# Nanobody variants against a PilZ domain-containing protein

The target was a PilZ domain-containing protein from Bacillales: MADIPTLQPFLNDSKLQRGGMLQMQISKQGQAPIPIIVEHAKAGYLVVSYEANTTENLQILGSHVRVRWENDASVHTVEMEVVQEQTVWPIKLLGLIPLSVSVEIALRGRQEPIAPDFIIQVPYKVMGARPSEERGEGVLLKFSPTRLVIGTDGYVAKGDFVNLSFSIPHFKQEIVGMGKVVEKNFEDSKALIELIFTDISKQNHEWIKKYYKMLQETASS

The starting nanobody, numbered sequentially along its chain, was: QVQLQESGGGLVQPGGSLRLSCAASGFTVSDQLMYWVRQAPEKGLEWVSTIRYNGGIIYYKDSVKGRFTVSRDNAKNTLYLQMNSLKPEDAAQYYCATLILDPNLKFYRGQGTQVTVSS

This is the structural model for those sequences.
Amino acid sequence: MADIPTLQPFLNDSKLQRGGMLQMQISKQGQAPIPIIVEHAKAGYLVVSYEANTTENLQILGSHVRVRWENDASVHTVEMEVVQEQTVWPIKLLGLIPLSVSVEIALRGRQEPIAPDFIIQVPYKVMGARPSEERGEGVLLKFSPTRLVIGTDGYVAKGDFVNLSFSIPHFKQEIVGMGKVVEKNFEDSKALIELIFTDISKQNHEWIKKYYKMLQETASS
Amino acid sequence: QVQLQESGGGLVQPGGSLRLSCAASGFTVSDQLMYWVRQAPEKGLEWVSTIRYNGGIIYYKDSVKGRFTVSRDNAKNTLYLQMNSLKPEDAAQYYCATLILDPNLKFYRGQGTQVTVSS
Repeated sequence: MADIPTLQPFLNDSKLQRGGMLQMQISKQGQAPIPIIVEHAKAGYLVVSYEANTTENLQILGSHVRVRWENDASVHTVEMEVVQEQTVWPIKLLGLIPLSVSVEIALRGRQEPIAPDFIIQVPYKVMGARPSEERGEGVLLKFSPTRLVIGTDGYVAKGDFVNLSFSIPHFKQEIVGMGKVVEKNFEDSKALIELIFTDISKQNHEWIKKYYKMLQETASS
Repeated sequence: QVQLQESGGGLVQPGGSLRLSCAASGFTVSDQLMYWVRQAPEKGLEWVSTIRYNGGIIYYKDSVKGRFTVSRDNAKNTLYLQMNSLKPEDAAQYYCATLILDPNLKFYRGQGTQVTVSS
């Protein structure tokens, strides 16, 4: 069975909280994106709203739409089907279900990954994997404020979403978050996976930035 | 189970006032998009006003702006419609309504309460 597309990796993103602003575009036309407001988000669906106005007079029920938002680390795009529409004047509401998901690294966040100064274990859980394949553990080989490079023997593939955690010994802080595997390579017979964060708290992200900066300053001297 | 019950209708003279209540159960009024609609005899449903869950954005049909005010009491899980300066054309069965925010967007309303305006 093919995996069912899900919003689960993004449910803690502030843009998917009630009142968050996203962009929506009907996939089959070159129509400009319109802003939409999140009314309710769950793993299997999204309910959104926008003002019903005279400039948007299309029958949208059954259409495929591209829903897009970005945070500091990533640009998220979800293809969705419009499965219901209602109008409570002057508000139009849409019920959406996900069809596919893609995530790109935000361009302004590209910094060269560097090696940590401790051996840092990174246990992870692969979303939607079979029970025998869902858990793994890797070693953090390199990182930047937006990326992790992890060496692992576990079963994990490009495009997978993983829950992960690791500790930064200098600060006695546990970092937890959701990442997407954007690349998988091999080096010295070991699998190397590159992940970008799709969901991480601002506080946890600040700890990663501090650690990165600390190591950069040490390496430069 | 979602239920809505309107009350407070009655007979009033032109220029008079009434306050309608909408008691809700099975959901929290402050979490939902709530609205008032009305229906005069042999006419279709007419939208009157909408209040969003975030407490601040309220929309009114142009013909009732300045005369009608929507409010809610979160402790009583109740929506109100204060109607002032009533006119004969305001006479109708008034309903409160909501949409459940899941992909089915199912519409719910109560039985309504009658407002009659006559001299």

Every structure and every effect on binding described here was computed rather than measured.

## Tyr53 to Phe

The first variant changed the binder's Tyr53, in CDR2, to Phe, and predicted binding was about the same. Tyrosine had rested against the target's Arg18 and Glu39, while phenylalanine kept only Arg18. The hydroxyl apparently mattered little, and the starting design remained the incumbent, the best so far.

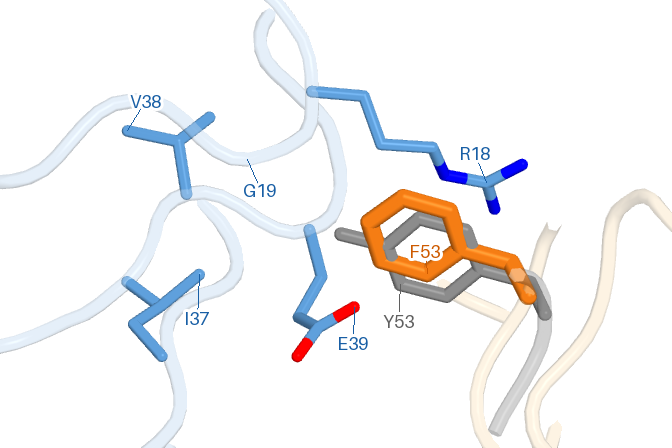
Tyr53 to Phe, with the old side chain in gray, the new one in orange, and target residues including Arg18 and Glu39 in blue. The close-ups each come from a single predicted structure, whose polar contacts are dashed; the text follows the consensus of the predictions, so the two can differ.

## Pro103 to Leu

In CDR3, Pro103 to Leu was predicted to improve binding. Proline had touched only Tyr45 on the target, whereas leucine also reached Val83 and Gly95. The longer nonpolar side chain probably covered this patch of strands more fully. This variant became the incumbent.

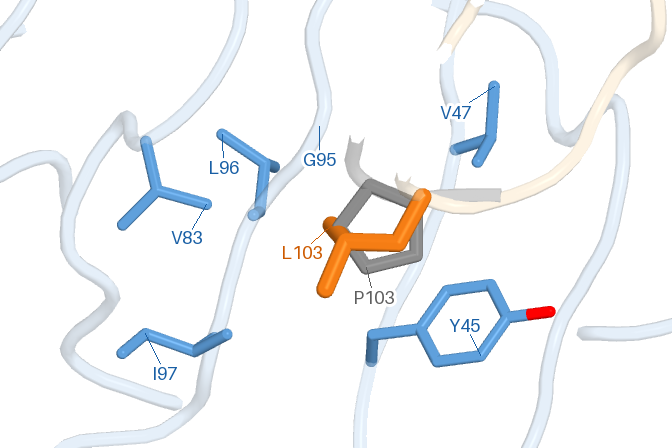
Pro103 to Leu, near target Tyr45, Val83 and Gly95.

## Tyr59 to Asn

Back in CDR2, Tyr59 to Asn ranked worse. Tyrosine had hydrogen-bonded to the target's Glu51 and lain against that residue, Pro90 and Ile91. Asparagine, presumably too short, held no lasting contact, and the binder's Leu99 also lost target Val88. Tyr59 stayed.

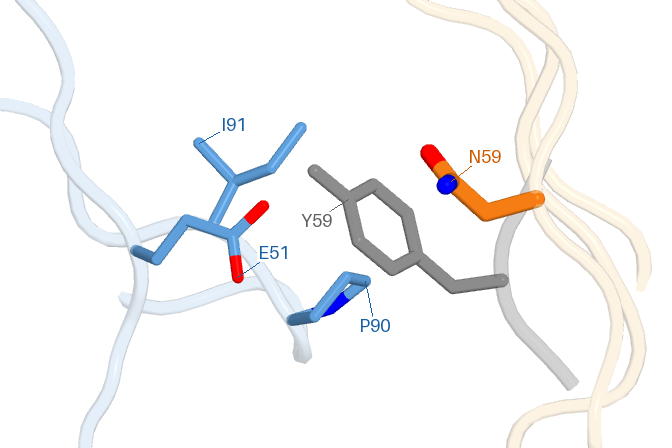
Tyr59 to Asn, beside target Glu51, Pro90 and Ile91.

## Leu99 to Val

Leu99 to Val, in CDR3, brought a predicted gain. Both side chains met the target's Gln86, Val88 and Leu93, so the differences lay nearby. The binder's Leu101 gained target Leu93 and its Leu105 gained target Glu85, while its Phe107 lost packing against Gln86 and Val88. The smaller valine may have let the loop settle differently, and it was carried forward.

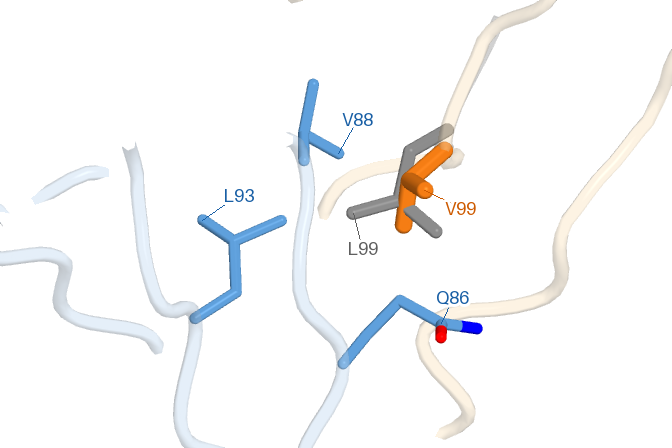
Leu99 to Val, facing target Gln86, Val88 and Leu93.

## Ile57 to Lys

Ile57 to Lys, in CDR2, left the ranking essentially unchanged. Isoleucine had made no persistent contact, and lysine formed a salt bridge with the target's Glu51. Perhaps the attraction only repaid the cost of drawing the charges out of water. The incumbent stood.

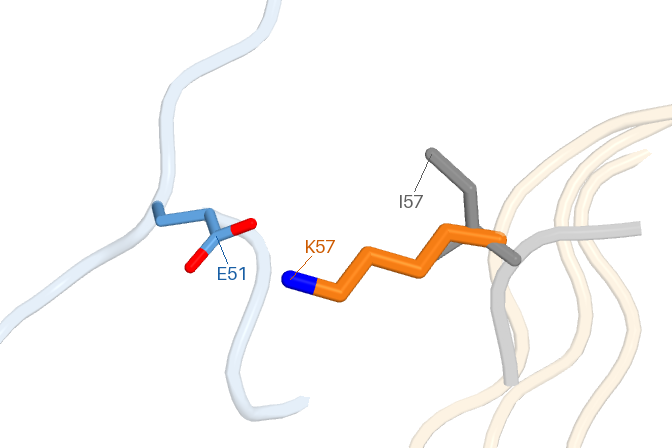
Ile57 to Lys, with target Glu51.

## Thr50 to Asp

With Thr50 to Asp, also in CDR2, predicted binding was far weaker. Threonine had hydrogen-bonded to the backbone of the target's Trp89, but aspartate only grazed the stretch from Val88 to Ile91. The binder's Tyr59 also lost its bond to target Glu51, and its Val99 lost target Val88. A charge probably suited this largely nonpolar stretch poorly, and Thr50 was retained.

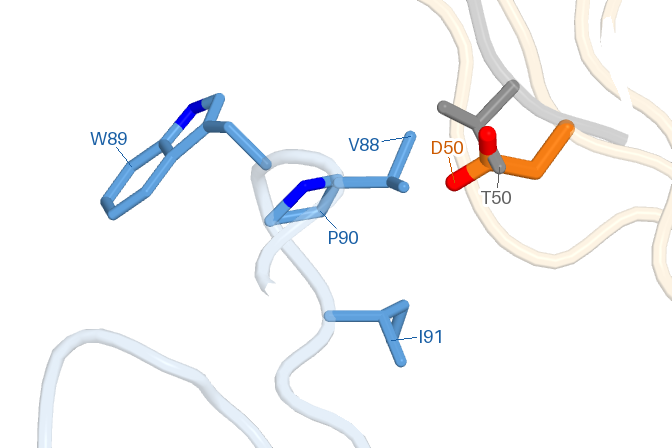
Thr50 to Asp, alongside target Val88, Trp89, Pro90 and Ile91.

## Leu101 to Asn

The CDR3 mutation Leu101 to Asn was predicted to impair binding. Asparagine stayed against the target's Glu39 but traded Leu93 for Val47. Elsewhere, binder Arg52 lost target Ile91, and binder Asn104 lost its backbone hydrogen bond to target Gln84. A new salt bridge from binder Asp31 to target Arg18 evidently did not compensate. Leucine, which may have steadied the loop through nonpolar contact, stayed.

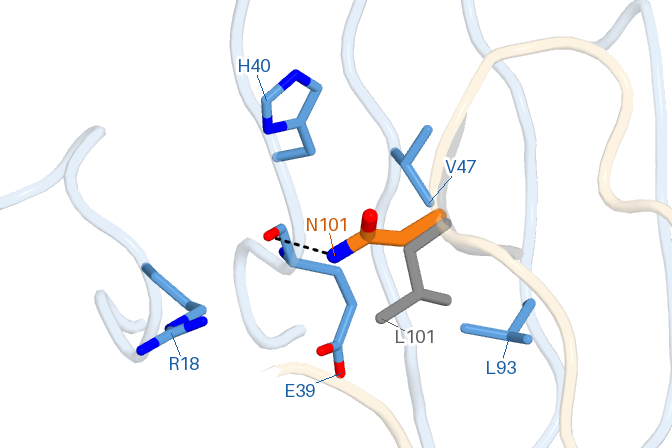
Leu101 to Asn, among target Glu39, Val47 and Leu93.

## Asn104 to Thr

Further along CDR3, Asn104 to Thr ranked level with the incumbent. Both residues bonded to the target's Gln84 through their backbone, which may explain the tolerance. The binder's Tyr53 lost its hold on target Glu39 without evident cost. The mutation was not kept.

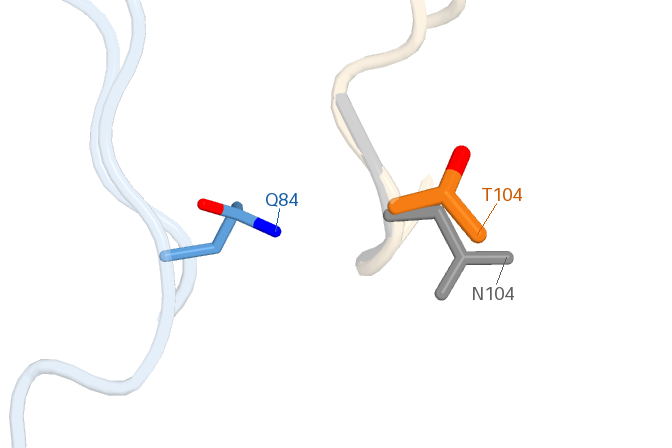
Asn104 to Thr, next to target Gln84.

## Thr50 to Phe, Tyr59 to Ile and Val99 to His

One variant combined Thr50 to Phe and Tyr59 to Ile in CDR2 with Val99 to His in CDR3, for a large predicted loss. Phe50 touched the target's Ile91 but lacked the bond to the Trp89 backbone. Ile59 kept target Pro90 while giving up Glu51 and Ile91, and His99 retained valine's partners. The binder's Leu33 and Arg52 lost Ile91 too. The missing hydrogen bonds were plausible causes, though no single mutation could be blamed. None was adopted.

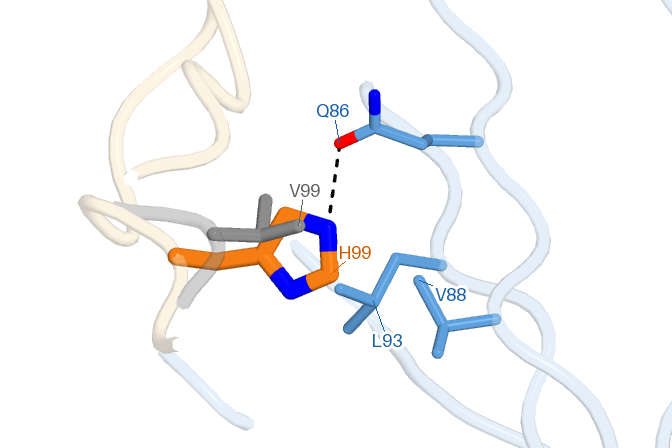
Val99 to His, with target Gln86, Val88 and Leu93.

## Gln32 to Trp, Tyr59 to Trp and Leu103 to Tyr

Gln32 to Trp, Tyr59 to Trp and Leu103 to Tyr, one in each CDR, together ranked far worse. Gln32 had brushed the target's Arg18, and Trp32 found no stable partner. Trp59 kept target Pro90 and Ile91 but lost Glu51, while Tyr103 kept target Tyr45 and Val83 but lost Gly95 and Ile97. The binder's Arg52 and Val99 also shed contacts. The added bulk may have disturbed the fit, but each mutation's share was unclear. The incumbent held.

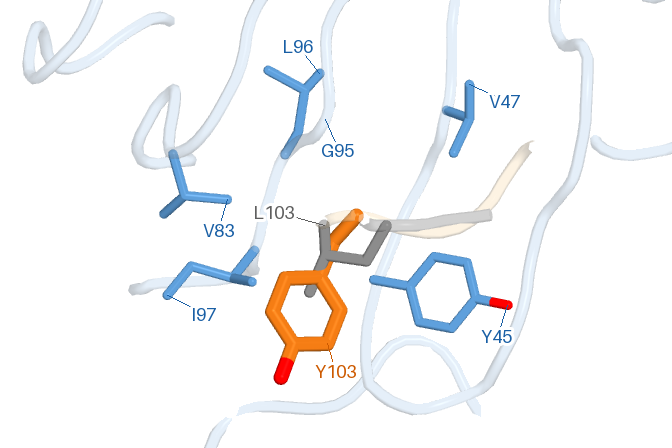
Leu103 to Tyr in the combined variant, near target Tyr45, Val83, Gly95 and Ile97.

## Leu105 to Phe

Leu105 to Phe, in CDR3, made the nanobody less likely to bind, by the model. Leucine had lain along the target's Gln84, Glu85, Gln86, Leu93 and Leu94, with a backbone hydrogen bond to Gln86. Phenylalanine added target Val47 but lost Glu85 and that bond. Although the binder's Leu103 and Phe107 gained contacts, its Val99 lost its packing, suggesting that the ring displaced the loop. Leu105 remained.

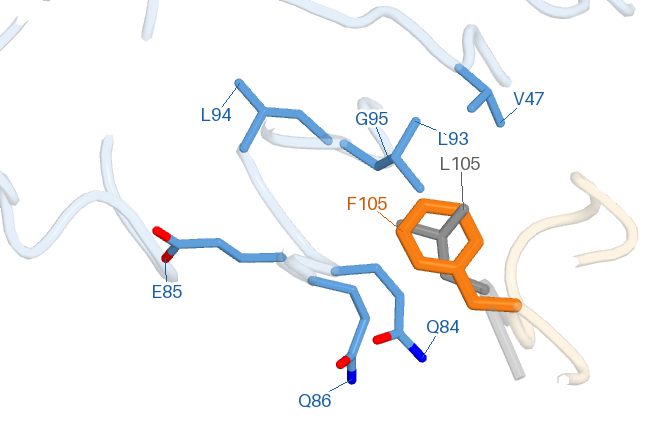
Leu105 to Phe, among target Val47, Gln84, Glu85, Gln86 and Leu93.

## Leu103 to Tyr

On its own, Leu103 to Tyr weakened predicted binding. Leucine had reached the target's Tyr45, Val83, Gly95 and Ile97, but tyrosine met only Tyr45. Its CDR3 neighbor Asn104 also lost the backbone bond to target Gln84. This patch seemed to prefer a flexible aliphatic side chain to a broad ring, and leucine was kept.

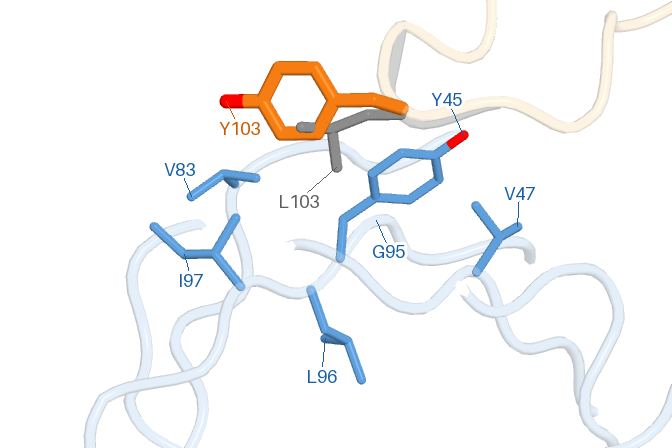
Leu103 to Tyr alone, with target Tyr45, Val83, Gly95 and Ile97.

## Arg52 to Asn

In CDR2, Arg52 to Asn produced a predicted loss. Arginine had formed a salt bridge with the target's Glu39, hydrogen-bonded to Ser49 and leaned on Ile91. Asparagine did none of this, probably for lack of both reach and charge. The binder's Tyr53 and Tyr59 also lost their hydrogen bonds to the target. Arg52 stayed.

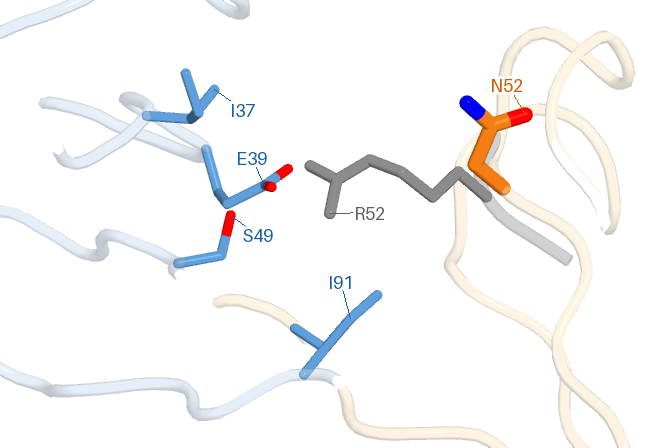
Arg52 to Asn, facing target Glu39, Ser49 and Ile91.

## Tyr53 to Trp

At the adjacent position, Tyr53 to Trp made little difference to predicted binding. Like tyrosine, tryptophan rested on the target's Arg18 and hydrogen-bonded to Glu39, though it no longer packed against the latter. The site seemed tolerant of ring size, and the incumbent was unchanged.

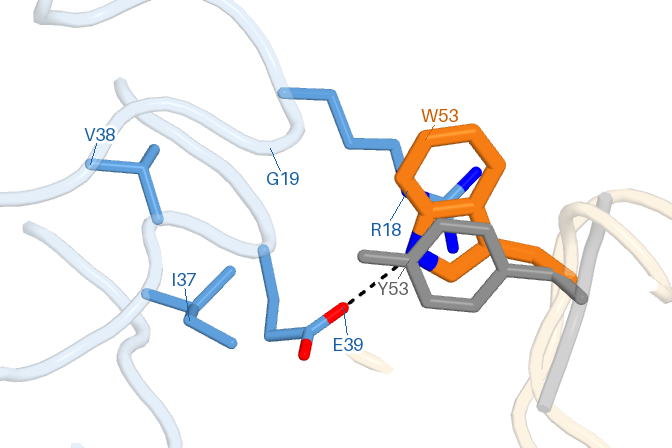
Tyr53 to Trp, beside target Arg18 and Glu39.

## Tyr53 to His, Ile57 to Lys and Phe107 to Glu

With Tyr53 to His and Ile57 to Lys in CDR2, plus Phe107 to Glu in CDR3, predicted binding was stronger. His53 kept the target's Arg18 but lost Glu39, and Lys57 formed a salt bridge with target Glu51. Residue 107 only skimmed target Gln86 before and after. Since Lys57 alone had been neutral, the contacts did not explain the gain. All three mutations entered the new incumbent.

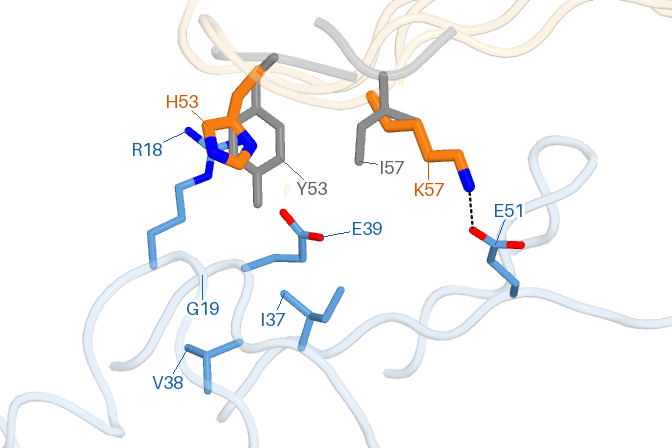
Tyr53 to His and Ile57 to Lys, with target Arg18, Glu39 and Glu51.

## Asp102 to Tyr

Asp102 to Tyr, in CDR3, was predicted to impair binding severely. Aspartate had only lightly contacted the target's His40, Tyr45 and Val47. Tyrosine settled against His40, but the binder's Leu103 lost target Tyr45, Val83 and Gly95. The ring may have pulled that neighbor out of place. Asp102 was retained.

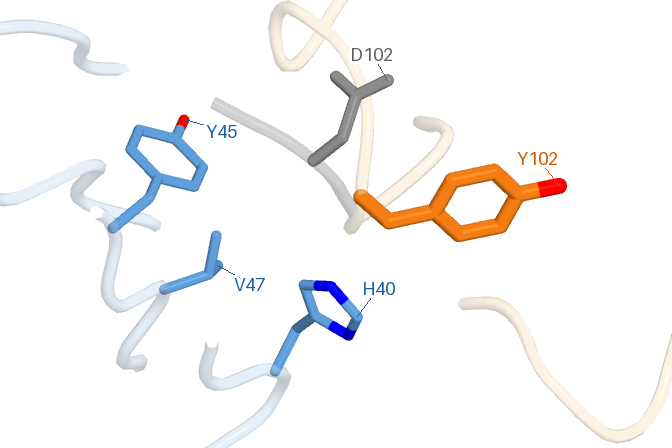
Asp102 to Tyr, near target His40, Tyr45 and Val47.

## The final design and what the target favored

The best design carried Tyr53 to His, Ile57 to Lys, Leu99 to Val, Pro103 to Leu and Phe107 to Glu. It ranked far better than the start, and its interface was predicted with confidence.

Its sequence was: QVQLQESGGGLVQPGGSLRLSCAASGFTVSDQLMYWVRQAPEKGLEWVSTIRHNGGKIYYKDSVKGRFTVSRDNAKNTLYLQMNSLKPEDAAQYYCATVILDLNLKEYRGQGTQVTVSS

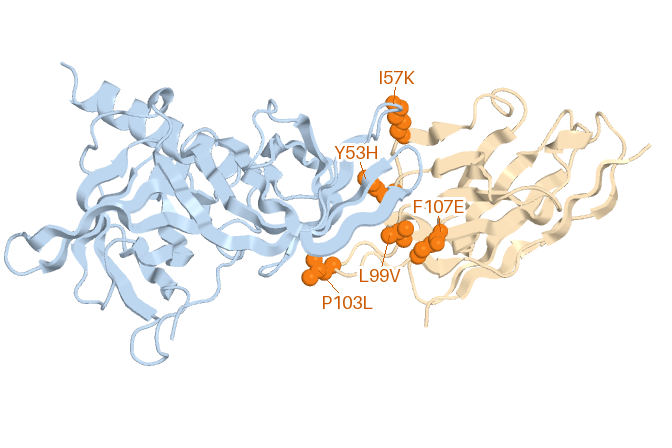
The final complex, with the target in pale blue, the binder in pale orange and side chains that differ from the start as orange spheres.

Against the target's strands, the predictions favored aliphatic side chains in CDR3: a compact valine at 99 and leucines at 101, 103 and 105. In CDR2 they favored specific polar partners, with Thr50 bonding to the backbone of target Trp89, Arg52 pairing with target Glu39, and Tyr59 spanning target Glu51, Pro90 and Ile91. The binder's Asp31, Leu33, Tyr35 and Trp47 also lined the interface but were never varied. There was more freedom at binder position 53, which accepted several rings, and at 104, which made its contact through the backbone.

The predictions argued against shortening the binder's Arg52 or Tyr59 to asparagine, placing a negative charge at 50 or a small polar residue at 101, and introducing aromatic rings at 102, 103 or 105, where the mutations also cost nearby residues their contacts.